The target is a bacterial ProQ/FinO domain-containing protein.

Target sequence: MSNSSLKEQLEAAAFKLVGTSEKKKTILKKQKSAMLDYFQYGVELLKAHFPCCFKDPNEIQPLKVGIKQDLVKRLGGLEDVVINDKACMIKSLNYYVNTIAYHKRVLVGTARVDLDGNAVGMVTAEEALYAEQRRQHKQQSKVSA

Starting minibinder sequence: SKVERLFKKAIRLSRKVEKRSSGEFSEFFAEQFEGNLEFIEELEKSGFSDKKIEKYLEQFLDFLKRF

Co-folded model of the target and the binder:
């Protein structure tokens, strides 16, 4: 398990109520790292539960429009998964579709996949243009940060 | 209804936990708590029974009580 638990983050915050500015900077750094670990953990859960749909960066396929609702329904039926992990997967879906790796795969005419890996619809020219613009924006933000 | 009572309690407790955290830790906690509440709300929209929704709300409340 590479992700810090929410409980650990809350306990750290509680013990730092009377912190200095240096302690606040350390807490902020740990909070940002914990958020990245949270989304990365959620992507690993998505790949474990829906391996035909969620892939490693070099194998990413564009997702079905509206797949979030499908995911919610499927997760509602998983009795052996705690709600925090389900919530993590839902939030990490947004993370997954907003990566540069994902946007690079959103090319006109590419089939979109559902949770079971079935082809459902295709990327339109407008969608591919939007993904290109999003990718370029993220690259510029990364350089100028 | 019981769903409404549990939902309001979950919102109240999550805000209480967030208020105890300093500044940017509240962003992290808000994201996690928003995710739980969002999931439960989407289950309701998808037509899951009140009993199922109550089960998830109780799981979330049990989690919040640890803090």
């Amino acid at each position: 398990m590479s992700n810090s638990s929410l409980k650990e983050q809350l306990e750290a915050a509680a013990f730092k109520l009377v912190g200095t500015s240096e302690k606040k900077k350390t807490i902020l750094k740990k909070q940002k790292s914990a958020m990245l670990d949270y989304f990365q953990y959620g992507v690993e859960l998505l790949k474990a539960h829906f391996p035909c749909c969620f892939k490693d960066p070099n194998e990413i396929q564009p997702l079905k429009v509206g797949i979030k609702q499908d995911l919610v329904k499927r997760l509602g039926g998983l009795e052996d998964v705690v709600i925090n992990d389900k919530a993590c997967m839902i939030k990490s879906l947004n993370y997954y579709v907003n990566t540069i790796a994902y946007h690079k795969r959103v090319l006109v005419g590419t089939a979109r996949v559902d949770l079971d890996g079935n082809a459902v619809g295709m990327v339109t020219a407008e969608e591919a243009l939007y993904a290109e613009q999003r990718r370029q924006h993220k690259q510029q933000s990364k350089v100028s940060a | 209804s019981k769903v409404e009572r549990l939902f309001k309690k979950a919102i109240r407790l999550s805000r209480k936990v967030e208020k105890r955290s300093s500044g940017e830790f509240s962003e992290f906690f808000a994201e996690q708590f928003e995710g739980n509440l969002e999931f439960i709300e989407e289950l309701e929209k998808s037509g899951f029974s009140d009993k199922k929704i109550e089960k998830y709300l109780e799981q979330f409340l049990d989690f919040l009580k640890r803090f």

All structures and outcomes below are computed predictions, and none reflects a measured affinity.

## Mutant 1

The mutation p.Phe48Leu, in a binder loop, ranks lower than the starting design. It exchanges an aromatic ring for a smaller, branched hydrophobic side chain. Neither sequence can be placed on the target with confidence, so no contact explains the difference. The starting sequence remains the working design.

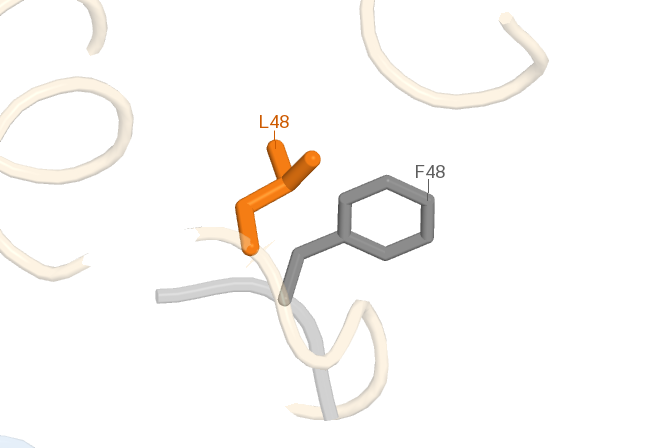
Close-up of p.Phe48Leu with the old binder laid onto the new pose, the old side chain in gray and the new in orange; target residues, blue in these close-ups, are too distant to be drawn here. Dashes in these pictures mark polar contacts in a single prediction; only those that persist from model to model count as bonds in the text.

## Mutant 2

With p.Phe25Glu + p.Phe63Pro, predicted affinity is lower. One mutation puts a charge in place of a loop aromatic, and the other puts proline into the binder's helix 3. Proline lacks the backbone NH that helical hydrogen bonding requires and may disturb the fold, but the two effects cannot be separated. The pose is still uncertain, and both phenylalanines stay.

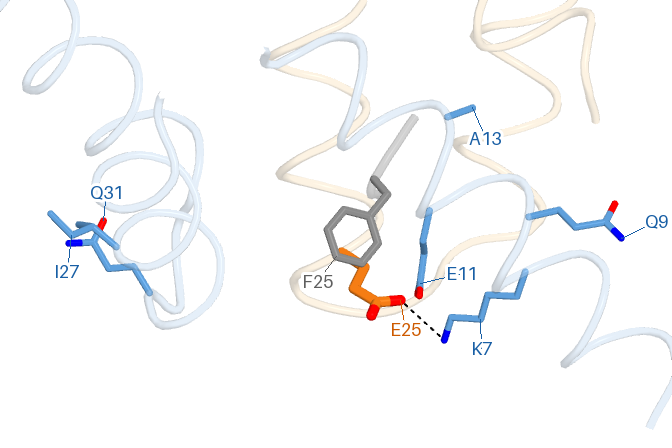
Close-up of p.Phe25Glu with target Lys7, Gln9, Glu11, Ala13, Ile27 and Gln31.

## Mutant 3

The combination p.Phe25Tyr + p.Gln32Pro ranks below the working design. Tyrosine only adds a hydroxyl to the loop's ring, whereas proline could kink the binder's helix 2. On general grounds proline is the likelier cause, although no reliable pose or single mutation tests this. The pair is discarded.

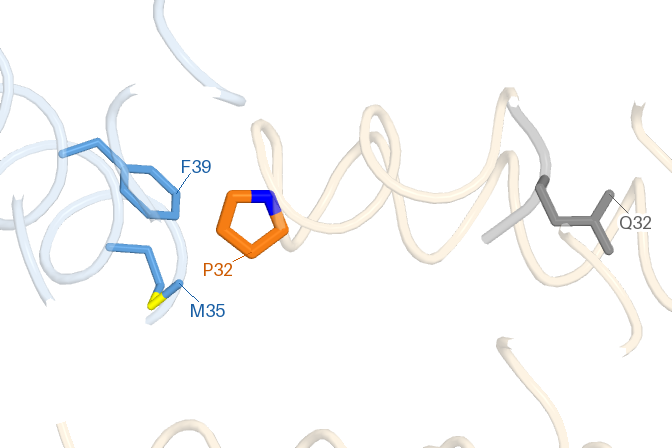
Close-up of p.Gln32Pro with target Met35 and Phe39, the old binder laid onto the new pose.

## Mutant 4

For p.Phe39Asp + p.Gln59Met, the modelled interface deteriorates. The binder's helix 2 loses a large hydrophobic side chain to a short acid, while helix 3 trades a polar amide for a nonpolar chain. Placement on the target is uncertain before and after, leaving the cause unresolved. Neither mutation is kept.

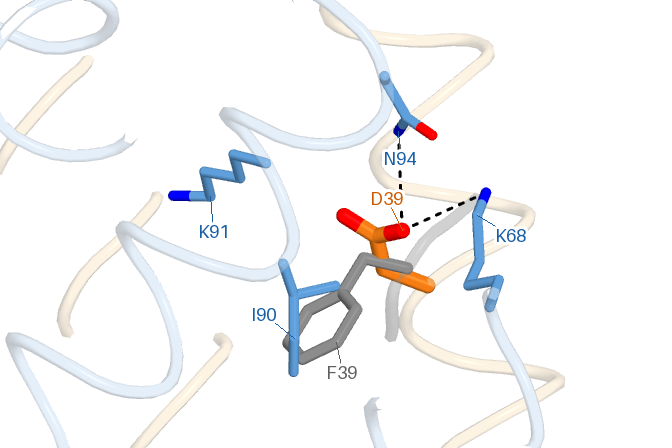
Close-up of p.Phe39Asp with target Lys68, Ile90, Lys91 and Asn94, the old binder laid onto the new pose.

## Mutant 5

Introducing p.Leu43Lys into the binder's helix 2 lowers predicted affinity. A charged side chain is costly to bury, whether in the binder's core or against the target, but there is no dependable pose to show whether that applies here. Leucine is retained.

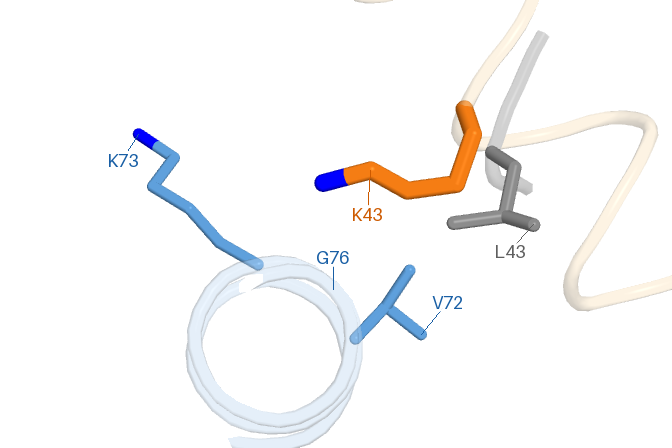
Close-up of p.Leu43Lys with target Val72, Lys73 and Gly76.

## Mutant 6

The mutation p.Tyr56Val, in the binder's helix 3, leaves the ranking about the same. It removes both a ring and a hydroxyl. Since neither version has a well-defined position on the target, the tie says little about what tyrosine could contribute in a docked binder. The working design is unchanged.

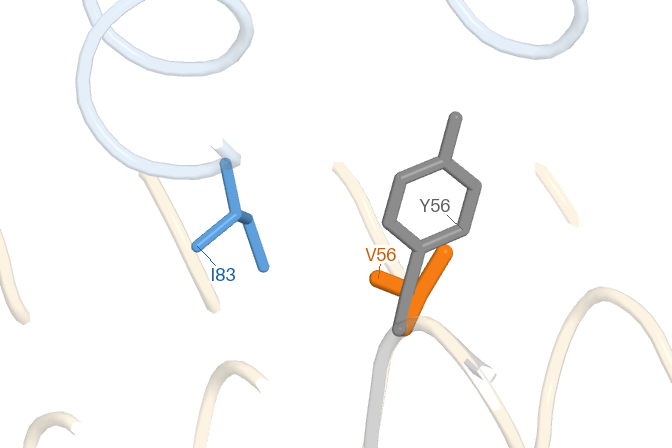
Close-up of p.Tyr56Val with target Ile83, the old binder laid onto the new pose.

## Mutant 7

With p.Glu42Asp + p.Gln59Glu, the modelled interface improves greatly. A confident pose appears for the first time. Asp42, in the binder's helix 2, forms a salt bridge with target Lys68 and rests against target Val72. Glu59, in helix 3, lies against target Ile83 and hydrogen-bonds to its backbone.

The shorter acid at position 42 may hold its charge at a suitable distance from the lysine, and the carboxylate at position 59 is a good acceptor for a backbone NH. The mutations arrive together, so neither can be credited alone. This mutant becomes the working design.

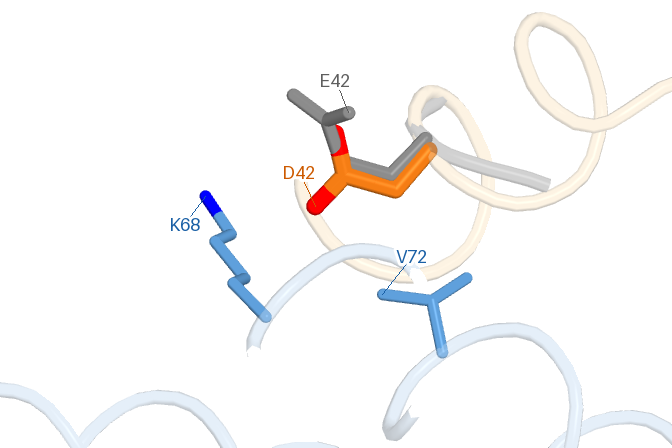
Close-up of p.Glu42Asp with target Lys68 and Val72, the old binder laid onto the new pose.

## Mutant 8

Predicted affinity is far lower for p.Glu59Ile. The binder's Glu59 both touches target Ile83 and hydrogen-bonds to its backbone; with isoleucine, the pose is no longer reliable. Isoleucine offers hydrophobic surface but no side-chain acceptor, which suggests that the polar interaction matters at this site. Hydrogen bonding alone may not be the whole explanation, because the original glutamine can also accept a bond. Glu59 stays.

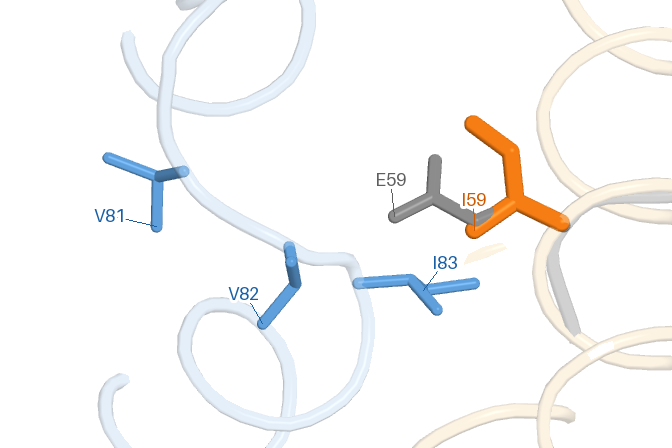
Close-up of p.Glu59Ile with target Val81, Val82 and Ile83, the mutant laid onto the earlier design's pose.

## Mutant 9

The pair p.Lys55Glu + p.Glu59Tyr, both in the binder's helix 3, ranks much lower. In the working design, Lys55 forms a salt bridge with Glu79 in a target loop, and Glu59 bonds to the backbone of target Ile83. The mutant has no trustworthy pose. Reversing the charge at position 55 could turn attraction into repulsion, and a bulky tyrosine is unlikely to reproduce the geometry of Glu59. Either might account for the loss, and both are dropped.

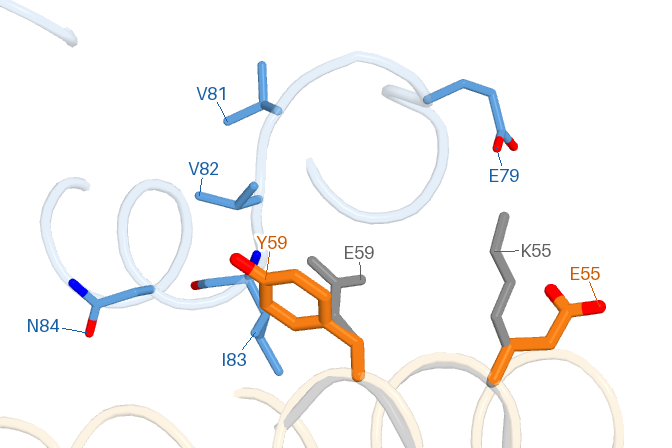
Close-up of p.Lys55Glu + p.Glu59Tyr with target Glu79, Val81, Val82, Ile83 and Asn84, the mutant laid onto the earlier design's pose.

## Mutant 10

Under p.Lys52Glu, the modelled interface deteriorates sharply. Lys52, also in the binder's helix 3, forms its own salt bridge with target Glu79, and the binder cannot be confidently placed once this charge is reversed. The single mutation supports the inference that an acid is unwelcome opposite this target loop, though it does not distinguish loss of the bridge from added repulsion. Lysine is kept.

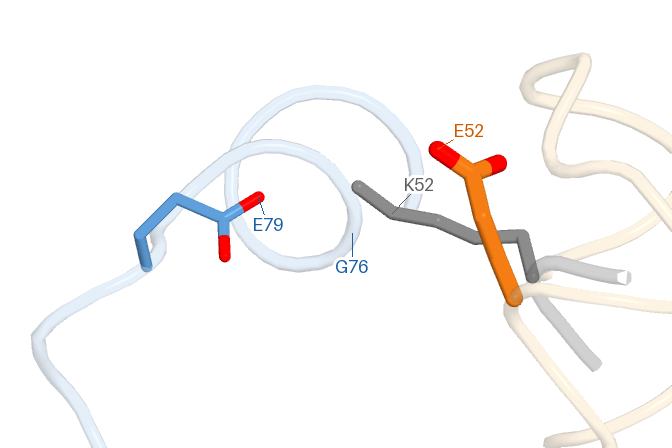
Close-up of p.Lys52Glu with target Gly76 and Glu79, the mutant laid onto the earlier design's pose.

## Mutant 11

Combining p.Asn36Tyr + p.Ser46Tyr gives a much lower predicted affinity. Both sites lie in the binder's helix 2, where Asn36 hydrogen-bonds to target Asn84 and contacts target Ala87, and Ser46 sits against target Lys73. With the tyrosines, the pose becomes uncertain. Large rings may crowd places that suit small polar residues, but the responsible site is not identified. The working design stands.

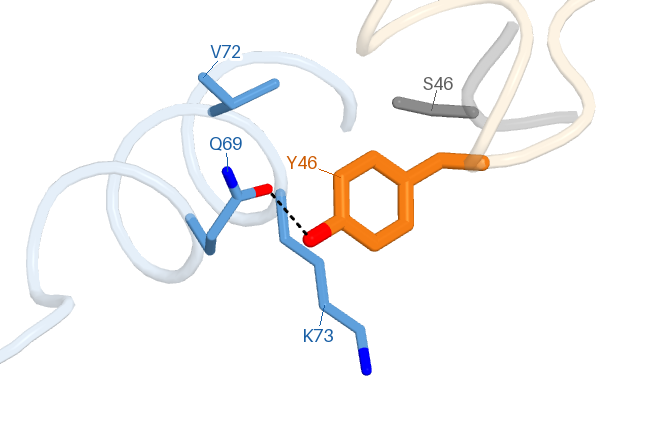
Close-up of p.Ser46Tyr with target Gln69, Val72 and Lys73.

## Mutant 12

The single mutation p.Asn36Ala ranks lower. The hydrogen bond to target Asn84 disappears, and alanine only grazes target Ile83 and Ala87. Elsewhere, binder Phe39 loses its contact with target Ala87, while binder Phe28 gains one with target Leu10, suggesting a shift in how the binder sits. Asparagine probably suits this site by combining modest size with a hydrogen-bonding amide, a combination that neither alanine nor tyrosine offers. It is retained.

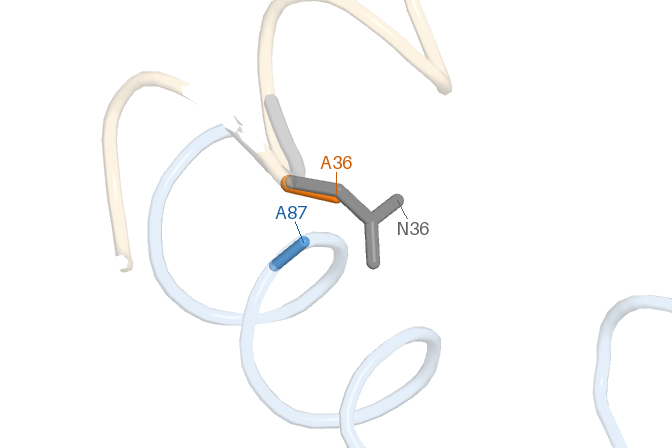
Close-up of p.Asn36Ala with target Ala87, the old binder laid onto the new pose.

## Mutant 13

For p.Ile40Tyr + p.Glu59Met, the ranking falls a long way. Ile40 in the binder's helix 2 and Glu59 in helix 3 both contact target Ile83, and no reliable pose survives their replacement. Methionine cannot stand in for the carboxylate that bonds to the target backbone, consistent with the result for isoleucine at position 59. Tyrosine may also be too large at position 40, but its effect is not isolated. Neither is carried forward.

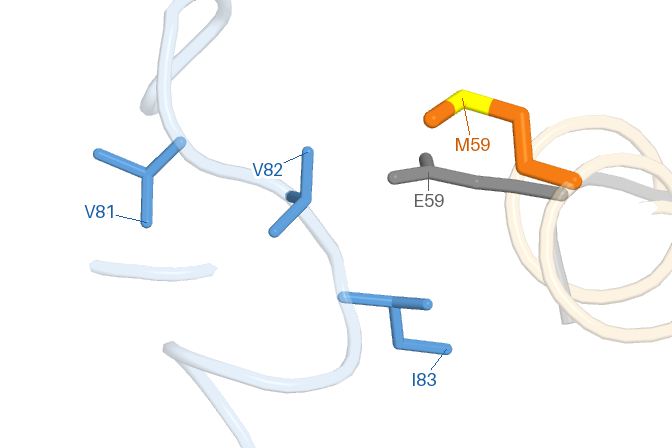
Close-up of p.Glu59Met with target Val81, Val82 and Ile83, the mutant laid onto the earlier design's pose.

## Mutant 14

Predicted affinity is higher with p.Glu38Asp + p.Glu44Ala, both in the binder's helix 2. Glu38 forms a salt bridge with target Lys91, whereas the shorter Asp38 makes no consistent target contact in this mutant. Position 44 has no stable contact as either glutamate or alanine. The contacts therefore do not explain the gain. Alanine might stabilize the helix or ease repulsion among its many acids, but this is untested. Both mutations enter the working design.

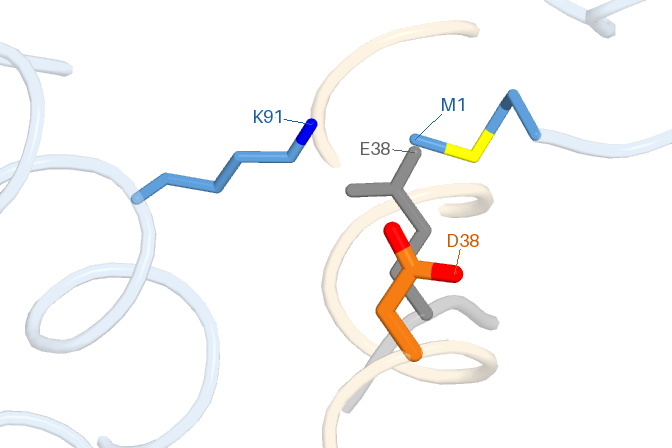
Close-up of p.Glu38Asp with target Met1 and Lys91.

## Mutant 15

The mutation p.Glu31Phe, in the binder's helix 2, improves the modelled interface. Glu31 lies against target Met35 and Lys91 and forms a salt bridge with the lysine. Phenylalanine gives up that bridge but keeps both neighbors and also reaches target Tyr38 and Phe39. Covering this hydrophobic, aromatic patch plausibly outweighs the lost charge pair.

Other contacts appear as well: binder Glu24 meets target Lys30, binder Phe25 meets target Ala34, and binder Asn36 gains a hydrogen bond to the backbone of target Asn84. The ring may thus help seat the surrounding segment. This mutant is the new working design.

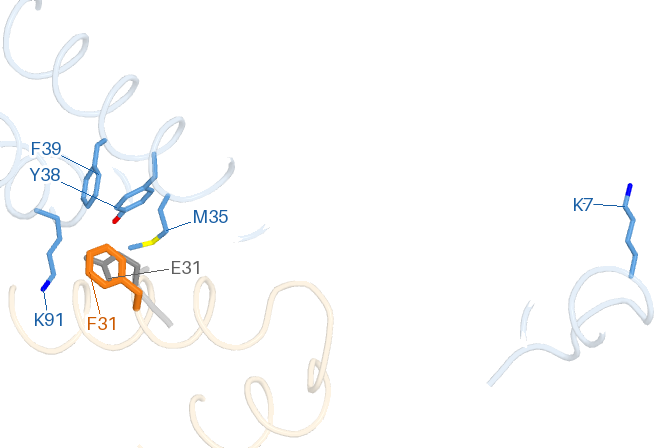
Close-up of p.Glu31Phe with target Lys7, Met35, Tyr38, Phe39 and Lys91.

## Mutant 16

With p.Glu18Leu + p.Glu27Arg, predicted affinity is essentially unchanged. Position 18, in the binder's helix 1, has no lasting target contact with either side chain. At position 27, in helix 2, arginine keeps both the packing against target Gln31 and the backbone hydrogen bond to it. A bond made through the backbone depends little on side-chain charge, which may explain the tolerance. The mutations are not adopted.

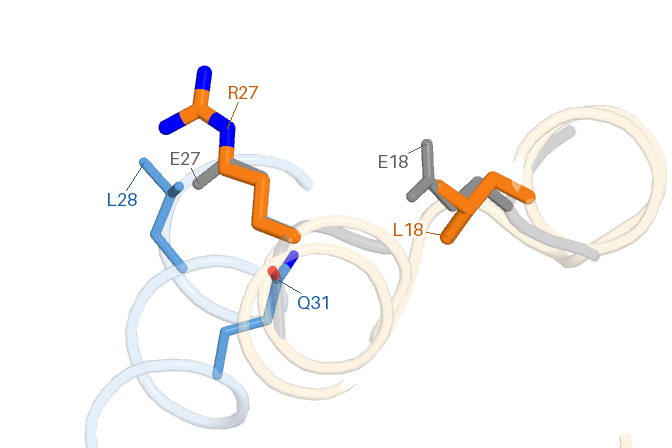
Close-up of p.Glu18Leu + p.Glu27Arg with target Leu28 and Gln31.

## Mutant 17

The mutation p.Glu34Gly ranks about level with the working design. Neither residue at this position in the binder's helix 2 engages the target consistently, so there is no interface contact to lose. Glycine generally weakens helices, but no clear penalty appears here. Glutamate stays.

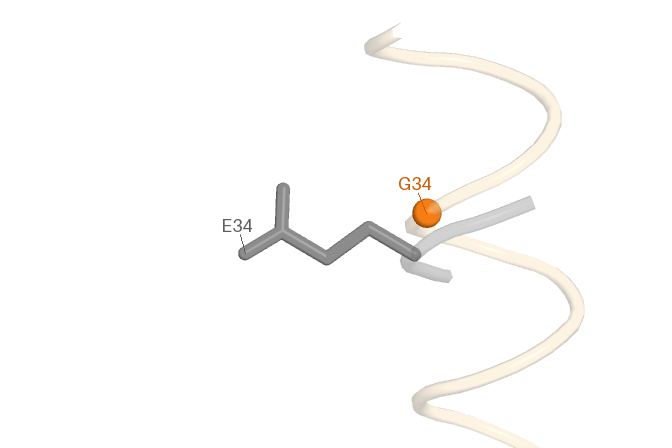
Close-up of p.Glu34Gly, with no target residue near enough to be drawn.

## Final design and target preferences

The best design is mutant 15, which carries p.Glu31Phe + p.Glu38Asp + p.Glu42Asp + p.Glu44Ala + p.Gln59Glu. It ranks far higher than the starting design and has a confidently predicted interface.

Final sequence: SKVERLFKKAIRLSRKVEKRSSGEFSEFFAFQFEGNLDFIEDLAKSGFSDKKIEKYLEEFLDFLKRF

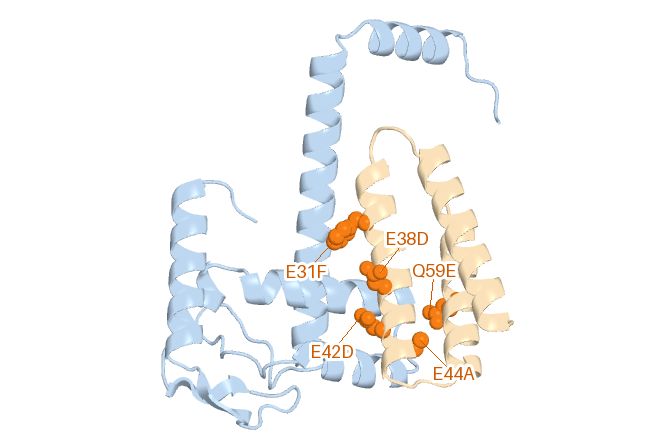
The whole final complex, with the target in pale blue, the binder in pale orange and the side chains that differ from the start as orange spheres.

The predictions favor a binder whose helix 2 presents hydrophobic side chains to the target's helices. Binder Phe28 and Phe31 cover the patch around target Met35 and Tyr38, and at position 31 an aromatic ring is preferred to an acid. Binder Phe39 contacts target Val72, Leu75, Ile83, Lys86, Ala87 and Ile90, flanked by binder Ile40 on target Ile83 and binder Leu43 on target Val72. Binder Phe48 lies against target Lys73 and Gly76, and binder Tyr56 hydrogen-bonds to target Lys86 and the backbone of Leu75 and Gly76. These last roles, from Phe39 onward, rest mainly on the final model, since none of those positions was mutated alone in a confidently docked design.

Around this core, the predictions favor specific polar partners: glutamate at binder position 59 for the backbone of target Ile83, asparagine at 36 for target Asn84, and lysine at 52 for target Glu79. Binder Asp42 pairs with target Lys68, and binder Glu24 with target Lys30. Binder Asp38 also reaches target Lys91 in the final model, although that bridge was not steady when aspartate was introduced. Binder positions 18, 27 and 34 appear tolerant of the replacements tried.

The predictions most clearly disfavor a hydrophobic replacement for binder Glu59, an acid at position 52 and the trimming of Asn36 to alanine. On the weaker evidence of paired mutations, they also disfavor an acid at 55, bulky rings at 36, 40 and 46, and proline within the binder's helices.